# Designing a minibinder against a cyclic nucleotide-binding domain protein

The target was a cyclic nucleotide-binding domain-containing protein from Azospirillaceae.

Target sequence: MTVDVTKGSAVGGAAARGIVNELASVPAFARLAPDMLSALAAACHIQDLGTGDLAVRQGSRLTDIHVLLSGTMMLVAGNAEVGQRRGPETTFLLAEALTGAAAPVTLRAAGAVRLLVLPLAALRARLGDGADLALSLMAGQAARERVLVETVAALQDLSLPQRLAAHLLKEHNDRRAGGRLDLDMGAVAAALAATPEDVAWTFTDLRRHGVALEGTTAVLKDFDALRALATPGPLRRRQAEEWPVAMWDVDAPIP

Starting binder: MVEDLAKFILEFNSITYRLLMEDLPPDVAQKEFDDLIKEIQDTKDNSPEKDKPFFEMLMKLFKRTFKIIMENLPKLITFMSLFKN

A model of the two together, with the target as the first chain:
């Protein structure tokens, strides 16, 4: 909808050289000829954001490419934080901008953020054969596959308590329950490839993680604790999740 | 060429997002994916020779990613459900 611009950069020669250097550090633009970089830099401006300020609102049409120079940008879909990106060198929503798609997420500053803003029209006017942008798009897809592979690997090693926790959370979400789940223990055991005895013992472990068992009804008392158990350490959701957005964000961070 | 690659990426991302987050049936997702690959192949066949490697690379990446998703679909759906609230 609206982009909140708090401050623009001056147009002087020293400022332009600084912007040229910042563009050259972005993989998508790093191979461009110096006169091309200068032309793009002349079209750019600096945007400084404070905590909670929006660079992009979900659903808006993208007219600019945003490059994160410093700080942390939070990605929000609907009411949910779906990830964050730290600067420098990260571009946002490049594929969406190039196609004219609506922004799939809101970009919200998590503290002080500095962005380089490049108008899409300026980039389009100067696209040559586009090989460097094509390589950037491919790198993004490869990074997305890496996140997927790492996620699958982490999920292969989940313990029975972790798998039970994930199962309970999924059932709770699917049924839109109010924290109480009537369970068929045979079905639970089958779903987890475990014996009913192992599942029963596992519920004992889950007491420390906010689950009480009243007969065959599971009472979920602490969703955050249960979610933490269900999430492998490297993929932990509580610290602003990267991997769901990384799977659908073509400009994944360079490792 | 770049606009086409970007468009195909968004189509692929839409298929996989709906499959994992919005209950798109796996058989429907498979059909949409097959149609996407056919569309990419057609675009590649009508492209200059210098551009064809990019479309070929994209198809290879999409096929690998989609295979991994489909082979691990139940556990991925369960894991994704942790983030839907």
């Amino acid at each position: 909808m609206t982009v909140d611009v708090t401050k623009g950069s001056a147009v002087g020669g020293a400022a332009a050289r600084g912007i040229v250097n910042e563009l050259a550090s972005v993989p998508a633009f790093a191979r461009l000829a110096p006169d091309m970089l200068s032309a793009l830099a002349a079209a750019c401006h600096i945007q400084d954001l404070g905590t909670g300020d929006l660079a992009v609102r979900q659903g808006s049409r993208l007219t600019d490419i945003h490059v994160l120079l410093s700080g942390t940008m939070m990605l929000v879909a609907g009411n949910a934080e779906v990830g964050q990106r730290r600067g420098p060198e990260t571009t946002f929503l490049l594929a969406e901008a190039l196609t004219g798609a609506a922004a799939p997420v809101t970009l919200r500053a998590a503290g002080a953020v500095r962005l380089l803003v490049l108008p899409l029209a300026a980039l389009r006017a100067r696209l040559g054969d586009g090989a460097d942008l094509a390589l950037s798009l491919m790198a993004g897809q490869a990074a997305r596959e890496r996140v997927l592979v790492e996620t699958v690997a982490a999920l292969q090693d989940l313990s029975l308590p972790q798998r039970l926790a994930a199962h309970l959370l999924k059932e709770h979400n699917d049924r839109r329950a109010g924290g109480r789940l009537d369970l068929d223990m045979g079905a639970v055991a089958a779903a987890l490839a475990a014996t009913p005895e192992d599942v029963a013992w596992t519920f004992t472990d889950l007491r420390r993680h906010g689950v009480a068992l009243e007969g065959t009804t599971a009472v979920l008392k602490d969703f955050d604790a249960l979610r933490a158990l269900a999430t492998p350490g490297p993929l932990r959701r509580r610290q602003a999740e990267e991997w769901p957005v990384a799977m659908w964000d073509v400009d994944a961070p360079i490792p | 060429m770049v606009e086409d690659l970007a468009k195909f990426i968004l189509e692929f991302n839409s298929i996989t997002y709906r499959l994992l987050m919005e209950d798109l049936p796996p058989d429907v997702a498979q059909k949409e994916f097959d149609d996407l690959i056919k569309e990419i192949q057609d675009t590649k066949d009508n492209s200059p020779e210098k551009d064809k490697p990019f479309f070929e690379m994209l198809m290879k990446l999409f096929k690998r990613t989609f295979k991994i998703i489909m082979e691990n679909l139940p556990k991925l759906i369960t894991f994704m459900s942790l983030f839907k609230n």

All structures and outcomes here are computed predictions of the binding interface, not measurements.

## Along the binder's third helix

The first variant made the changes T78I+L82I+F83Y to the starting design, the initial template. The binder's T78 had touched the target's A166 and K170, and F83 had rested on target W243. Binder L82 had met L169 and A230, with a backbone hydrogen bond to R227. Predicted affinity stayed about level, and the changes were dropped. Both isoleucines preserved the earlier contacts, while Y83 left W243 for R227 and a hydrogen bond to T231, perhaps an even trade.

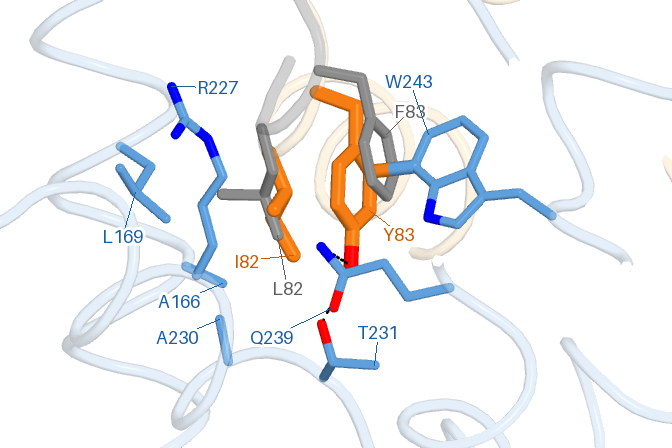
L82I and F83Y, with old side chains in gray, new ones in orange, and target residues including L169, R227, T231 and W243 in blue. The close-ups each come from a single predicted structure, whose polar contacts are dashed; the discussion ignores those that don't recur across predictions.

M57L replaced a methionine lying against the target's M138. The modelled interface was essentially unchanged, so the template stayed. Leucine reached M138 too, suggesting that either nonpolar side chain can cover it.

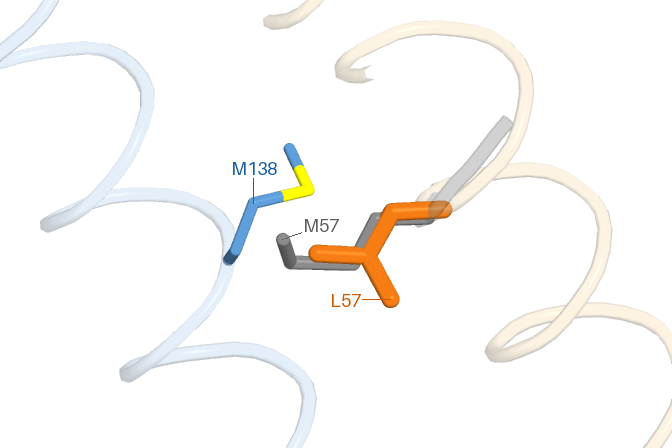
M57L beside the target's M138.

L82V shortened the leucine that touched target L169 and A230. Predicted affinity held steady, and valine was not kept. It met L169 and R227 but gave up A230 and the backbone hydrogen bond, which apparently mattered little.

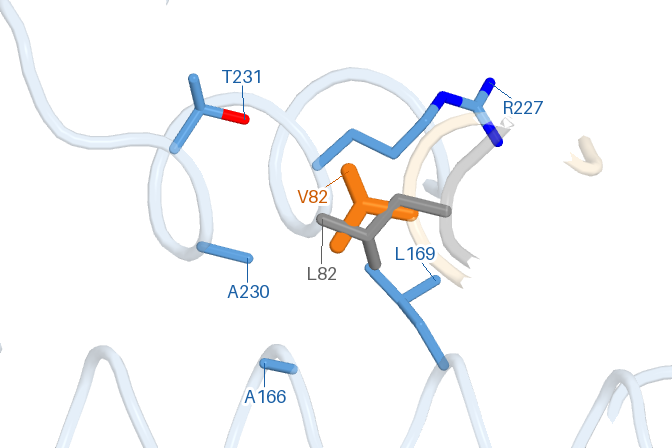
L82V with the target's L169, R227 and A230.

Next came N13F+L76I+F79E. In the binder's first helix, N13 had touched target W248. In the third, L76 had met target L148 and V152, and F79 had sat among T151, L155, L235 and W243. Predicted affinity fell sharply, and the variant was discarded. F13 moved to M247 and V250, I76 retained only V152, and E79 only L155. Putting a charge where an aromatic ring had filled a mostly nonpolar site is the likeliest cause, though F79E was never tested alone.

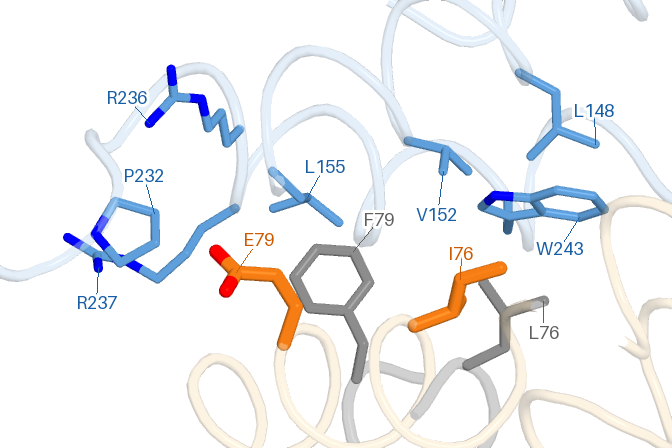
F79E and L76I with target residues including L148, V152, L155 and W243.

M57L+K75Q+F83L altered residues that had touched the target's M138, L155 and W243, respectively. The modelled interface improved, and this variant became the template. L57 and Q75 kept the same partners, while L83 settled against target Q239 and P244. Binder N72 gained a hydrogen bond to target Q156, and L82 lost its bond to R227. M57L had been neutral alone, hinting at the other changes, but this variant could not separate them.

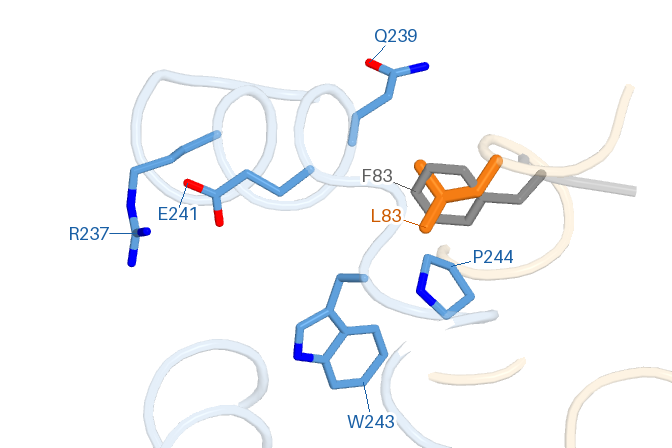
F83L near the target's Q239, W243 and P244.

L83F put phenylalanine back in place of the leucine beside target Q239 and P244. Predicted affinity was lower, so leucine remained. The ring touched the same residues, but contacts shifted elsewhere, with binder F79 losing target L235 and Q75 losing L155. This reversal showed that leucine contributed in this template, possibly because a bulky, rigid ring seats the end of the helix less comfortably.

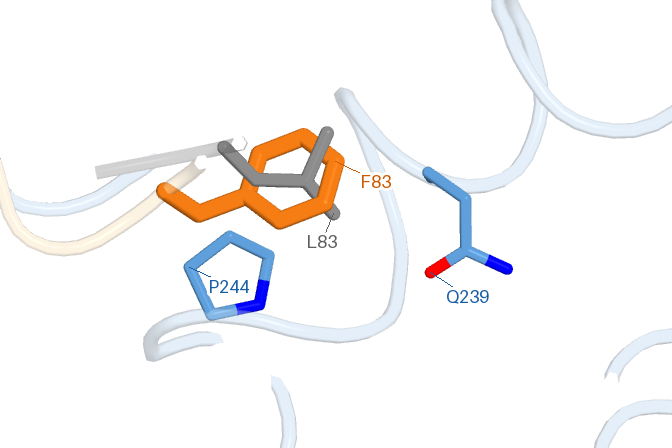
L83F with the target's Q239 and P244.

T65H replaced a threonine that formed side-chain and backbone hydrogen bonds with the target's E145. There was little difference in predicted affinity, and threonine stayed. Histidine leaned on target R144 and L148 instead, and that added surface may have offset the lost bonds.

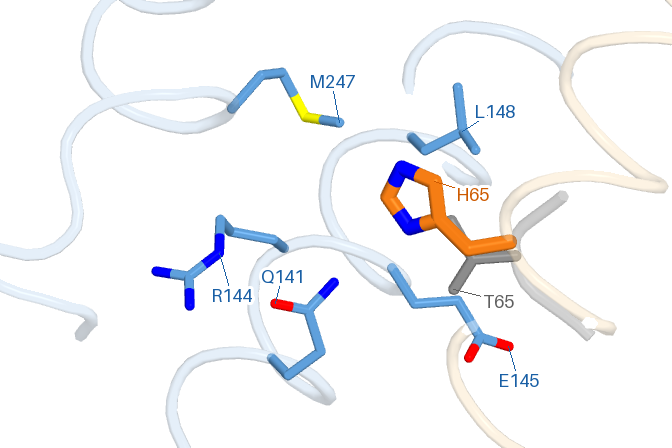
T65H among the target's R144, E145 and L148.

D51Y changed an aspartate, earlier in the same helix, that had no consistent contact with the target. Predicted affinity rose, and Y51 joined the template. The tyrosine lay against target D129 and hydrogen bonded to it. Its length and hydroxyl probably suit this carboxylate, and removing a negative charge from nearby may also have helped.

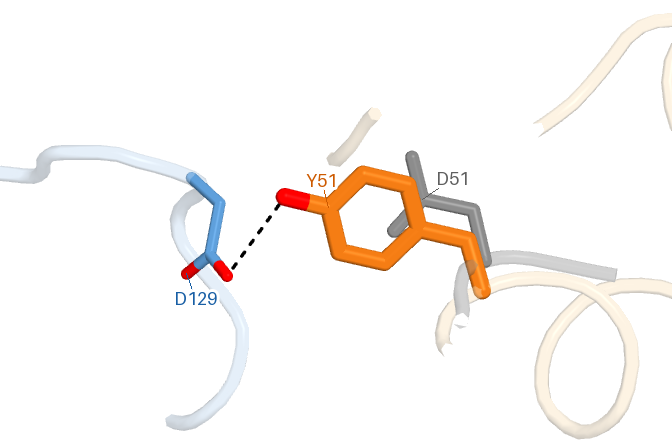
D51Y beside the target's D129.

L83I exchanged the leucine, which now touched target Q239 and V245, for its isomer. The modelled interface neither improved nor deteriorated, and leucine was retained. Isoleucine met Q239 and P244, so the position of the side chain's branch seemed unimportant.

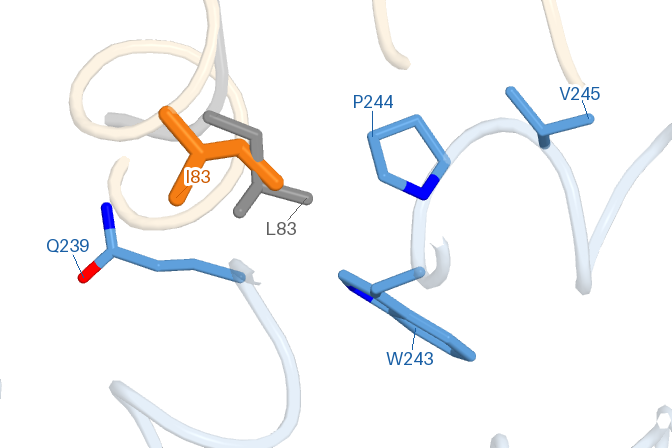
L83I with the target's Q239, P244 and V245.

## The first helix and the end of the third

In A6R+L10Y+M80L, two changes fell in the binder's first helix. A6 had nestled against target A95 and L98, and L10 against A95, E96 and T99. Binder M80 had touched V245 and W248. The modelled interface deteriorated, and none of the changes was kept.

R6 now met target L137 and formed a salt bridge with D251, Y10 met V250, and L80 met W243. Binder E3 lost its salt bridge to target R124. Both enlarged side chains had left the patch around A95, suggesting that they did not fit there together, although the individual effects are unknown.

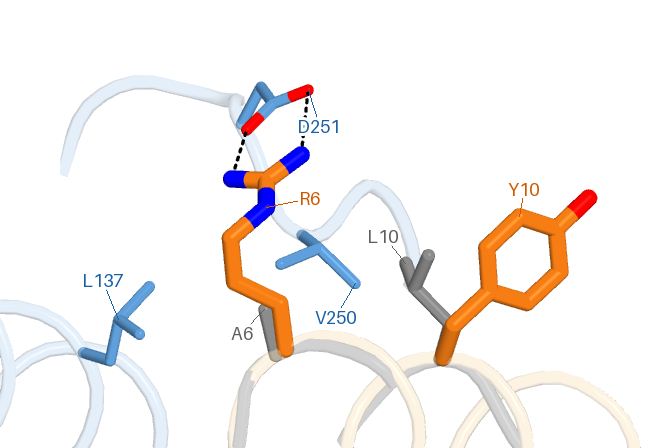
A6R and L10Y with the target's L137, V250 and D251, the old binder overlaid on the new pose.

L83M put an unbranched side chain where leucine touched target Q239 and V245. Predicted affinity hardly moved, leaving the template as it was. Methionine kept only Q239. With leucine, isoleucine and methionine faring alike, aliphatic character appeared to count for more than exact shape.

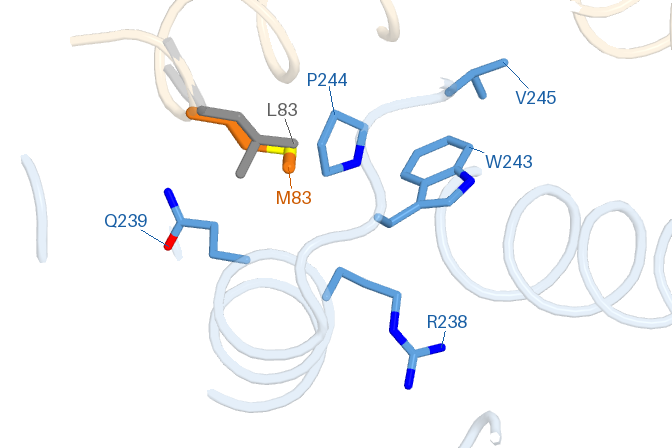
L83M near the target's Q239, P244 and V245.

E3F+L10I+R64M replaced two salt-bridging binder residues, E3 (paired with target R124) and R64 (paired with E145), along with the leucine on A95, E96 and T99. The variant roughly matched the template in predicted affinity and was set aside. F3 spread over target L98, L120, R124 and L127, I10 kept leucine's partners, and M64 still touched E145. New nonpolar contact may have compensated for the missing salt bridges.

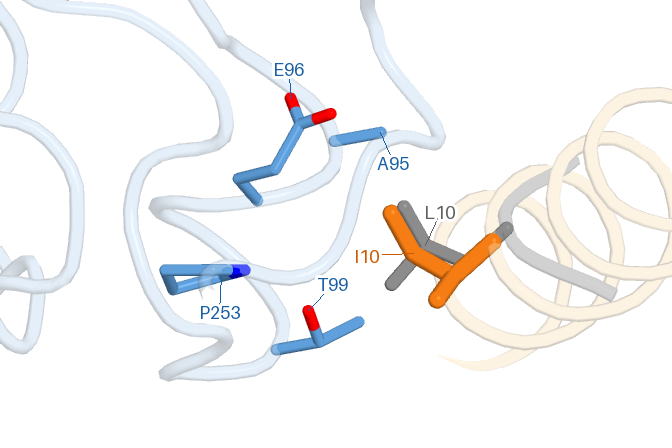
L10I with the target's A95, E96 and T99.

## The middle of the first helix

L10G removed the side chain that covered target A95, E96 and T99. Predicted affinity fell, and leucine stayed. Glycine only grazed target P253. The uncovered patch probably explains the loss, and glycine also tends to destabilize helices.

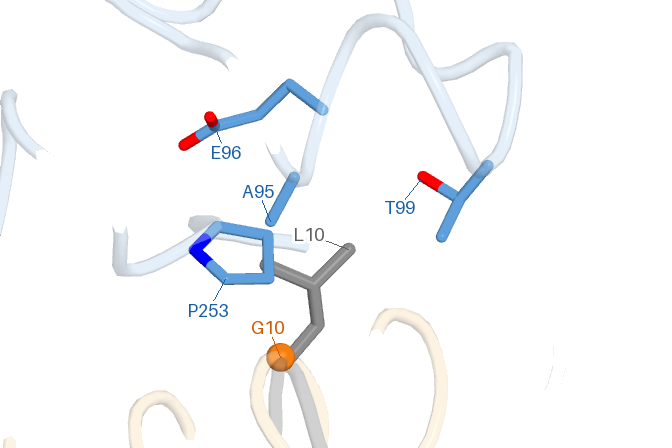
L10G with the target's A95, E96, T99 and P253.

L10A trimmed that same leucine, on that same patch, to a methyl group. Predicted affinity was far lower than the template's, and the change was rejected. Alanine reached only target E96, again suggesting that a short side chain cannot span this surface. The contacts do not explain why alanine cost more than glycine.

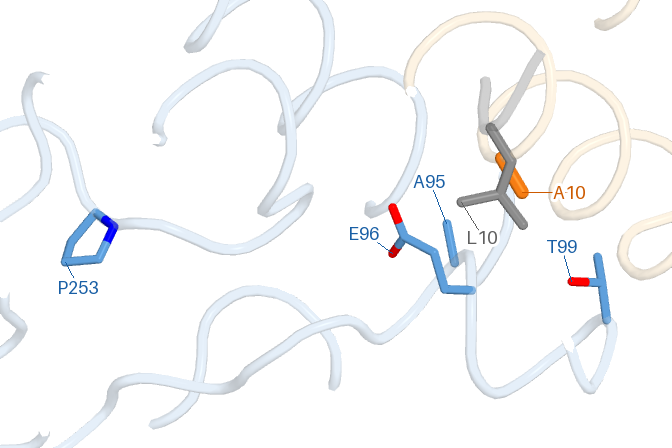
L10A with the target's A95, E96, T99 and P253.

N13D placed a negative charge where asparagine had lightly brushed target Q141, R144 and M247. The modelled interface deteriorated, so asparagine was kept. Aspartate did form a salt bridge with R144 and touch W248. Those gains may not have repaid the cost of drawing a charge partly out of water, or of losing the amide's ability to donate hydrogen bonds.

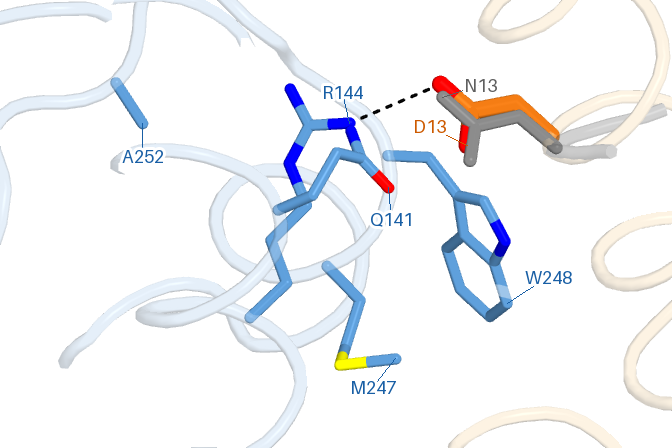
N13D among the target's Q141, R144, M247 and W248.

T16S removed a methyl group from a threonine in only glancing contact with target M247 and W248. Predicted affinity was higher, and the change was adopted. Serine rested against W248. Elsewhere, binder N13 gained a hydrogen bond to target Q141, M21 reached P244, and T65 made a backbone hydrogen bond to E145. The smaller side chain may have let the binder settle closer.

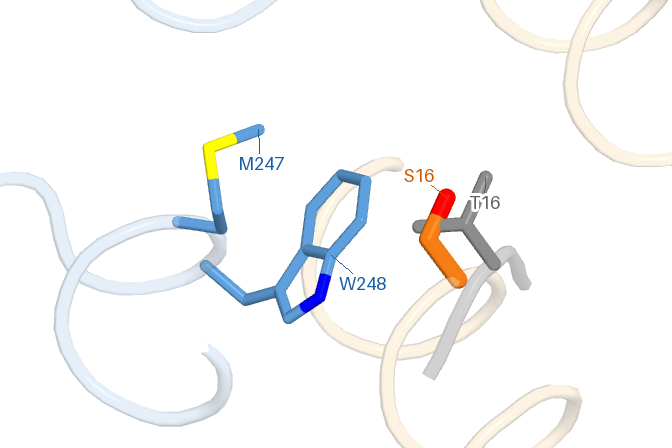
T16S beside the target's M247 and W248.

## What this target wants from a binder

The best design carried T16S+D51Y+M57L+K75Q+F83L. Its interface was confidently modelled, and its predicted affinity was far higher than that of the start.

Final binder: MVEDLAKFILEFNSISYRLLMEDLPPDVAQKEFDDLIKEIQDTKDNSPEKYKPFFELLMKLFKRTFKIIMENLPQLITFMSLLKN

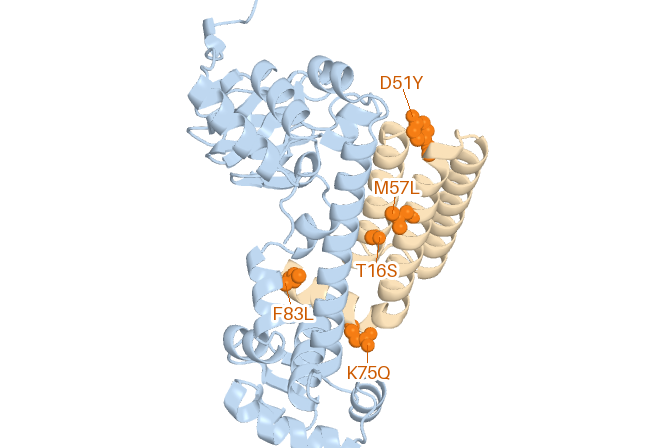
The final complex, with the target pale blue, the binder pale orange and side chains that differ from the start as orange spheres.

The predictions favor a binder that lays two largely nonpolar helix faces along the target. On the binder's first helix, position 10 does best with a medium, branched side chain covering the patch at target A95 and E96. Leucine served, isoleucine was tolerated in combination, and glycine and alanine lowered predicted affinity. Near target Q141 and W248, the models prefer neutral asparagine to aspartate at position 13, and serine to threonine at 16. They disfavor bulky residues at 6 and 10 together, though that evidence comes from a combined change.

On the third helix, the predictions favor tyrosine at 51, reaching target D129, and an aliphatic residue over phenylalanine at 83, beside target Q239. Binder F79 looks like an anchor among target L155, L235 and W243, and is probably best left large and uncharged. Positions 57, 65 and 82 each accepted the substitution tried alone. A new salt bridge was no guarantee of progress, since both variants that gained one had lower predicted affinity.